Nanobody substitutions against a DUF4440 protein

Target, a DUF4440 domain-containing protein from Bacteroidota: MITKNDILTLENQLYEAMKSSNLQILDKLLHNDLLFIVPSGETITKEMDLETYRNGNLKIVELIPTVEQLNIIDDLAVITLKMKLKGNYNSQPFEAQYRYIRFWKNFSDGIKVVGGSGISI

Starting nanobody: QVQLVESGGGVVQPGRSLRLSCAASGFTLSDVIAGWYRQAPGKQRELVAVISPGDGSTNYADSVKGRFTISRDNSKNTMYLQMNSLKPEDTAVYYCAKMDVTAWGQPRPYWGQGTQVTVSS

The site spans the target's helices (M18, D49, Y53), strands (F36, F94, Y98) and a loop at S40, and the binder meets it mainly through CDR3. Nothing here is measured in a lab: all structures and outcomes are computed. Numbering is sequential along each chain, not an antibody scheme. Each trial modifies, and is compared with, the best design so far, called the parent.

1. Q: What does G54→R do to affinity for the target? A: It raises predicted affinity. This CDR2 glycine has no steady contact, whereas arginine hydrogen-bonds to the backbone of target S120 and rests against S120 and I121. The long side chain probably adds an anchor at the target's C-terminal end. This variant becomes the parent.

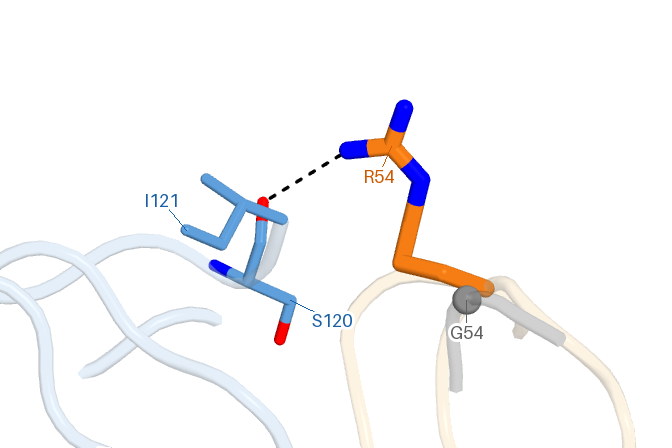
G54→R near target S120 and I121, with the old binder laid onto the new pose (old side chain gray, new orange, target residues blue). Throughout, dashed lines are the polar contacts of just the one model drawn; the text follows the consensus of the predictions, so the two can differ.

2. Q: How would R54→L, W104→Y and R108→F change engagement with the target? A: They greatly weaken predicted engagement, and the parent stays. The variant cannot be placed reliably, so its contacts are unknown. Leucine cannot make R54's side-chain hydrogen bond, phenylalanine cannot make R108's salt bridge to target E42, and tyrosine may fit poorly where W104 meets target L14, M18 and L30. Any of these could contribute.

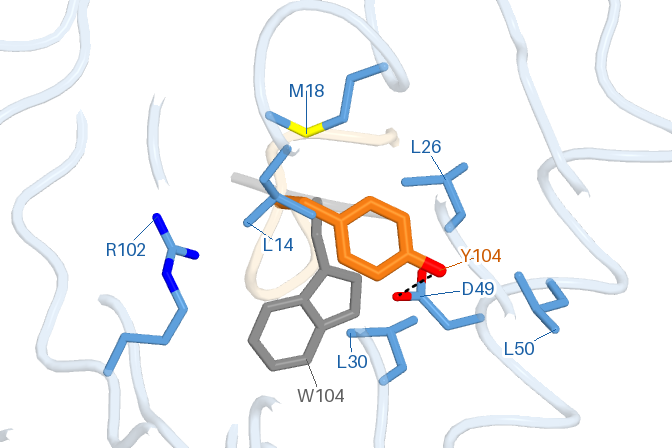
W104→Y with target L14, M18, L30 and D49.

3. Q: What consequence do D100→F, V101→A and R108→D have for binding? A: Modelled binding becomes much weaker, so the parent is kept. No dependable complex emerges. Phenylalanine cannot reproduce D100's hydrogen bonds to target S40, alanine offers less than V101 to target L85, F94 and Y98, and aspartate could repel target E42, which R108 attracts. Their effects cannot be separated.

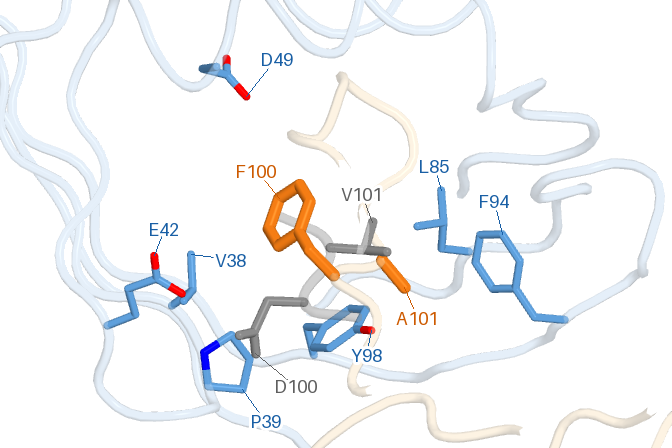
V101→A and D100→F, laid onto the parent's pose, with target V38, E42, F94 and Y98.

4. Q: Would S52→R and P53→Y make this binder worse or better? A: Far worse, by prediction, and both are dropped. In the parent, S52 hydrogen-bonds to the backbone of target E95 and P53 lies against target A96. The variant's placement is uncertain, but these bulky replacements plausibly lack room where CDR2 approaches the target strand.

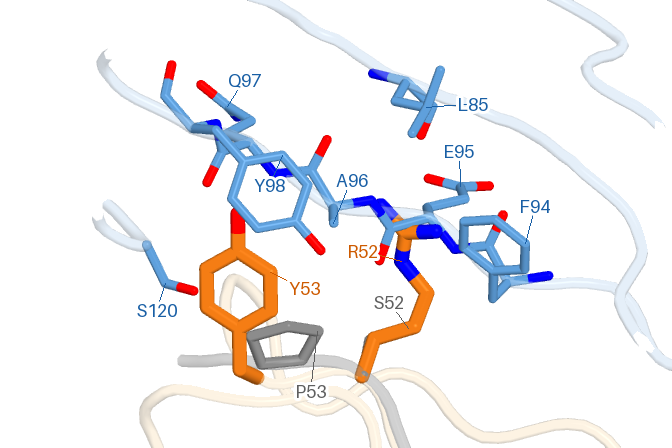
P53→Y and S52→R, laid onto the parent's pose, with target E95, A96 and S120.

5. Q: What does P107→L do to affinity? A: It leaves predicted affinity about the same, and the parent stays. This CDR3 proline touches target L58 and Y89, while leucine touches L58, I60 and L85 as the binder shifts position. Other contacts come and go, suggesting an even trade between hydrophobic arrangements.

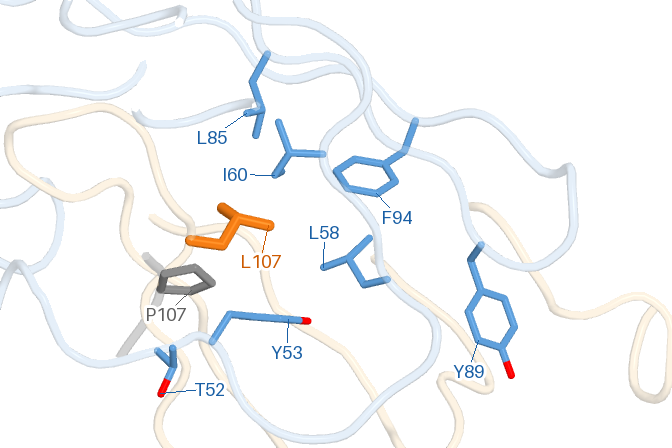
P107→L with target L58, I60, L85 and Y89.

6. Q: How would S52→N, W104→T and G105→L change engagement? A: They strengthen modelled engagement, and all are carried forward. T104 gives up tryptophan's reach to target L14 and L30 but hydrogen-bonds to target D49 and Y53 through both side chain and backbone. Where glycine makes little contact, L105 nestles among target M18, L63, M83 and Y100. N52 loses serine's bond to target E95. CDR3 may benefit from dividing polar and hydrophobic work between neighbours, though this trial isolates no substitution.

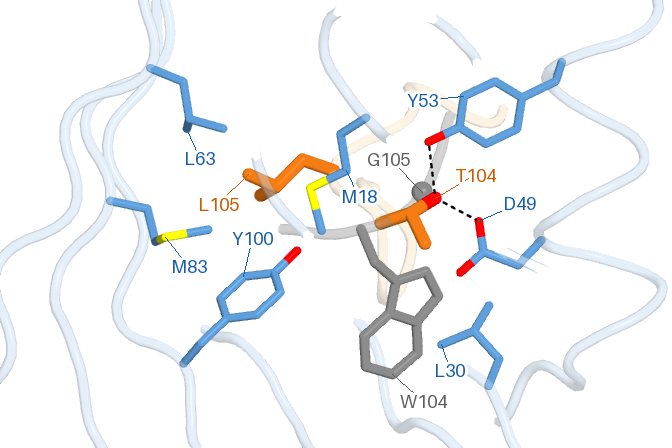
W104→T and G105→L with target M18, D49, Y53, L63, M83 and Y100.

7. Q: What follows for binding from I33→M, D100→F and Q106→F? A: Predicted binding becomes much weaker, and the parent stands. In the parent, I33 contacts target F94, D100 hydrogen-bonds to target S40, and Q106 to target Y53. The variant has no trustworthy pose, but phenylalanine side chains cannot supply those bonds, which may explain part of the loss.

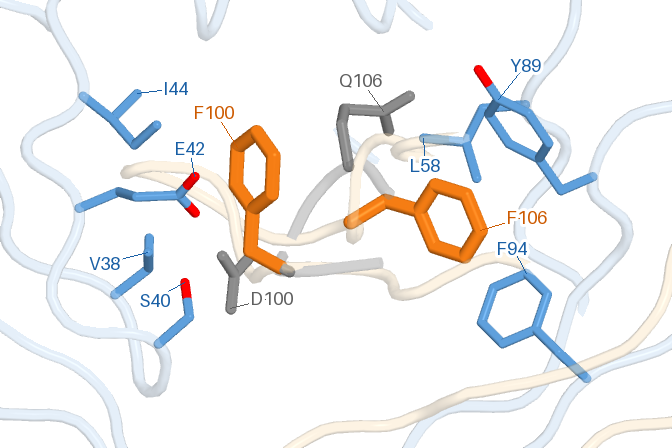
Q106→F and D100→F with target S40, E42, L58 and Y89.

8. Q: Would T104→W make the binder worse or better? A: Worse, as computed, so threonine stays. Tryptophan reaches target L30 and L34 and still bonds to D49, but loses threonine's hydrogen bonds to target Y53. With binder L105 alongside, a small polar residue seems more useful here than extra hydrophobic bulk.

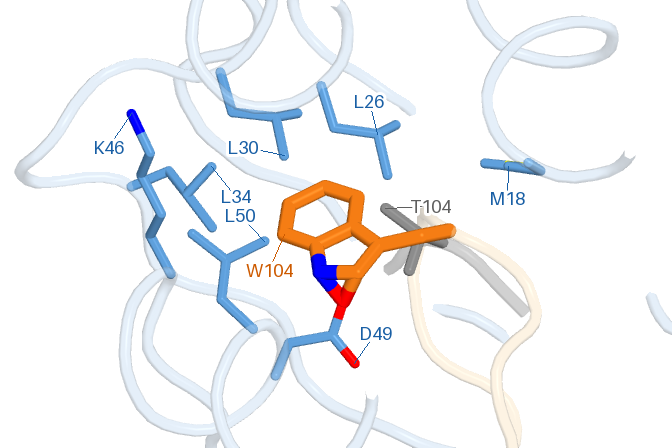
T104→W with target M18, L30, L34 and D49.

9. Q: What does V101→M do to affinity? A: It raises expected affinity, giving a new parent. Valine contacts target Y98 and Y100, and methionine contacts F94 and Y98. Its flexible chain may fit these aromatic rings better. Elsewhere, binder Y37 gains a hydrogen bond to target N90, while binder R108 loses its salt bridge to target E42.

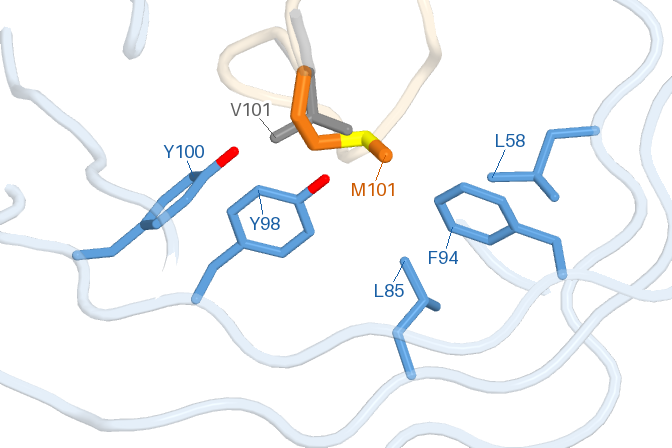
V101→M with target F94, Y98 and Y100.

10. Q: How would D31→E change engagement? A: It probably weakens predicted engagement, so aspartate stays. Either CDR1 residue bonds to target S120 through its own backbone, so the local contact does not explain the result. Farther away, binder Y37 loses its bond to target N90, while binder R54 gains one to target S120.

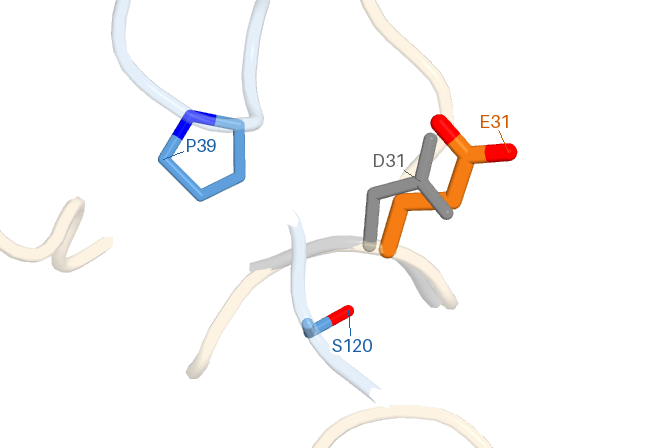
D31→E with target P39 and S120.

11. Q: What consequence do N52→S and P107→L have for binding? A: Modelled binding becomes stronger, and both enter the parent. Asparagine only grazes target E95, whereas serine restores the hydrogen bond to its backbone. L107 keeps proline's contacts with target L58 and Y89 and adds F94. Leucine alone makes little difference in trial 5, but that parent differs, so the credit belongs to the pair.

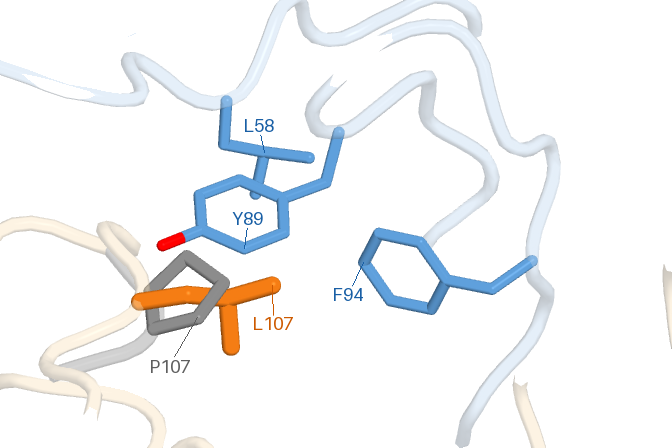
P107→L with target L58, Y89 and F94.

12. Q: Would F27→Q, P53→A and A103→I make the binder worse or better? A: Far worse in the prediction, and none is kept. Q27 largely loses phenylalanine's contact with target S40, and A53 loses most of proline's with target A96 and S120. I103 extends beyond alanine's partner, target F36, to L34, R102 and V113. Lost packing in CDR1 and CDR2, or crowding in CDR3, may outweigh those additions.

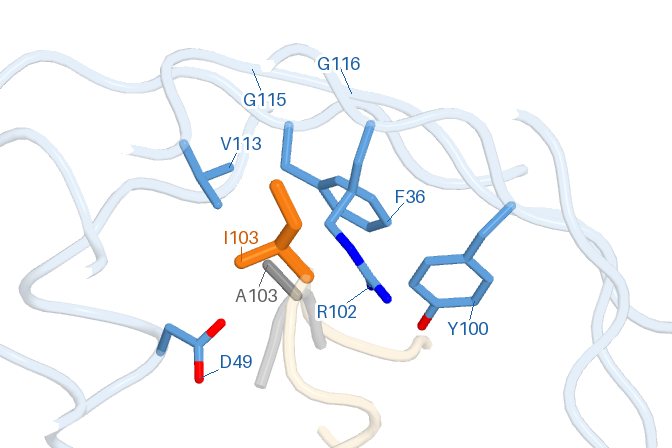
A103→I with target F36, D49, R102 and V113.

13. Q: What do L105→G and Q106→R do to affinity? A: They sharply lower predicted affinity, and the parent remains. Glycine gives up leucine's packing against target M18, L63, M83 and Y100. R106 retains glutamine's contacts with target Y53 and L58 and adds hydrogen bonding to T52. An emptied hydrophobic pocket is the likelier cause, although arginine is not tested alone.

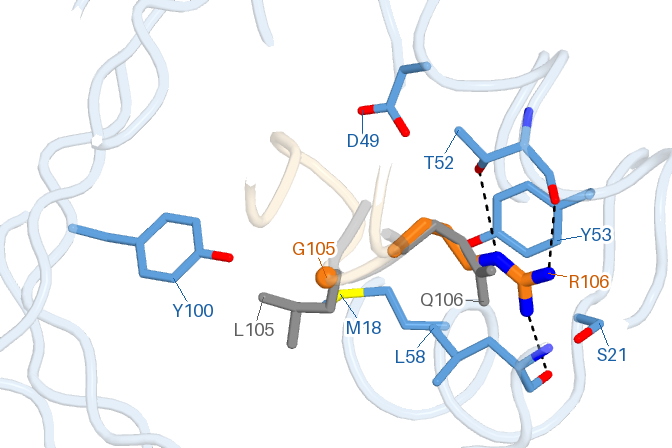
Q106→R and L105→G with target M18, T52, Y53, L58 and Y100.

14. Q: How would L107→I change engagement? A: Computed engagement is about the same, and leucine stays. Both isomers sit against target L58, Y89 and F94, suggesting that this hydrophobic patch cares little about where the side chain branches.

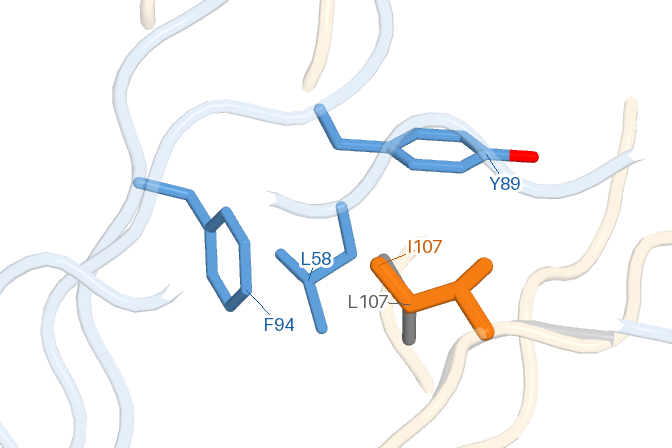
L107→I with target L58, Y89 and F94.

15. Q: What consequence does M101→F have for binding? A: Predicted binding becomes weaker, so methionine stays. In this parent it touches target L58, L85, F94 and Y98, of which phenylalanine keeps only Y98. A rigid ring apparently cannot follow the space that a flexible chain fills.

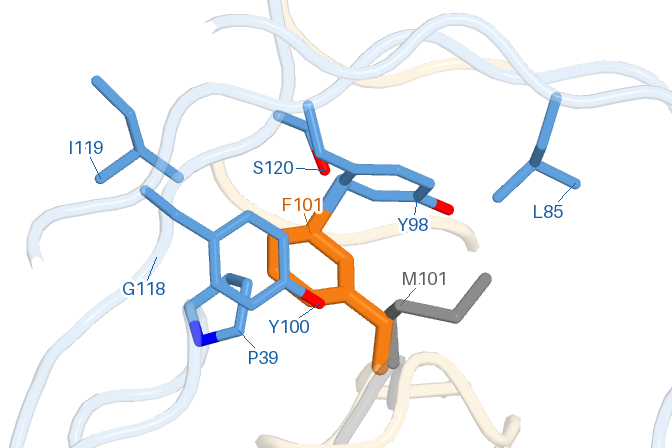
M101→F with target L85, Y98 and Y100.

16. Q: Would A103→I and Q106→Y make the binder worse or better? A: Far worse, as modelled, and the parent is retained. A103 touches target F36 and bonds through its backbone to D49, whereas I103 merely brushes target Y100. Y106 loses glutamine's bond to the backbone of target L58 and only skims D49 and T52. The added bulk may unseat CDR3, with either substitution potentially responsible.

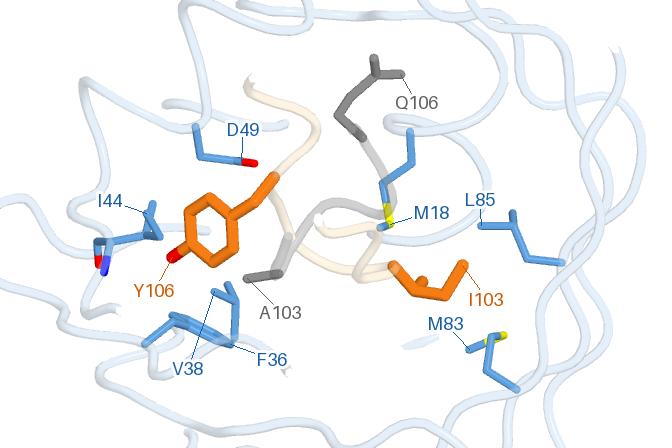
A103→I and Q106→Y near target F36 and D49, with the old binder laid onto the new pose.

The best design is that of trial 11, predicted to bind far better than the start. It carries G54→R, V101→M, W104→T, G105→L and P107→L.

Its sequence: QVQLVESGGGVVQPGRSLRLSCAASGFTLSDVIAGWYRQAPGKQRELVAVISPRDGSTNYADSVKGRFTISRDNSKNTMYLQMNSLKPEDTAVYYCAKMDMTATLQLRPYWGQGTQVTVSS

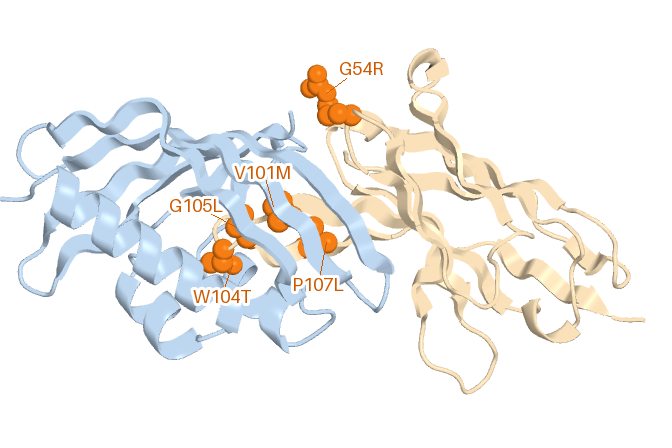
The whole final complex, with the target pale blue, the binder pale orange and side chains that differ from the start as orange spheres.

For this target, the predictions favor a CDR3 that mixes hydrogen bonding with well-fitted hydrophobic side chains. At binder position 101, flexible methionine suits target F94 and Y98 better than valine or phenylalanine. Threonine at 104 bonds to target D49 and Y53, while leucine at 105 fills the pocket by target M18 and M83. Position 107 accepts leucine or isoleucine.

Around that core, the predictions favor arginine at binder position 54, reaching target S120, and compact S52 and P53 against target E95 and A96. The best design also keeps binder D100 bonded to target S40 and binder R108 paired with target E42, while framework Y37 and L47 meet target N90 and Q92.

The predictions argue against tryptophan at binder position 104 beside L105, and probably against glutamate at 31. They also discourage bulk at 52, 53 and 103, aromatic rings at 100 and 106, glycine at 105 and replacing R108, though these warnings rest on substitutions made in combination.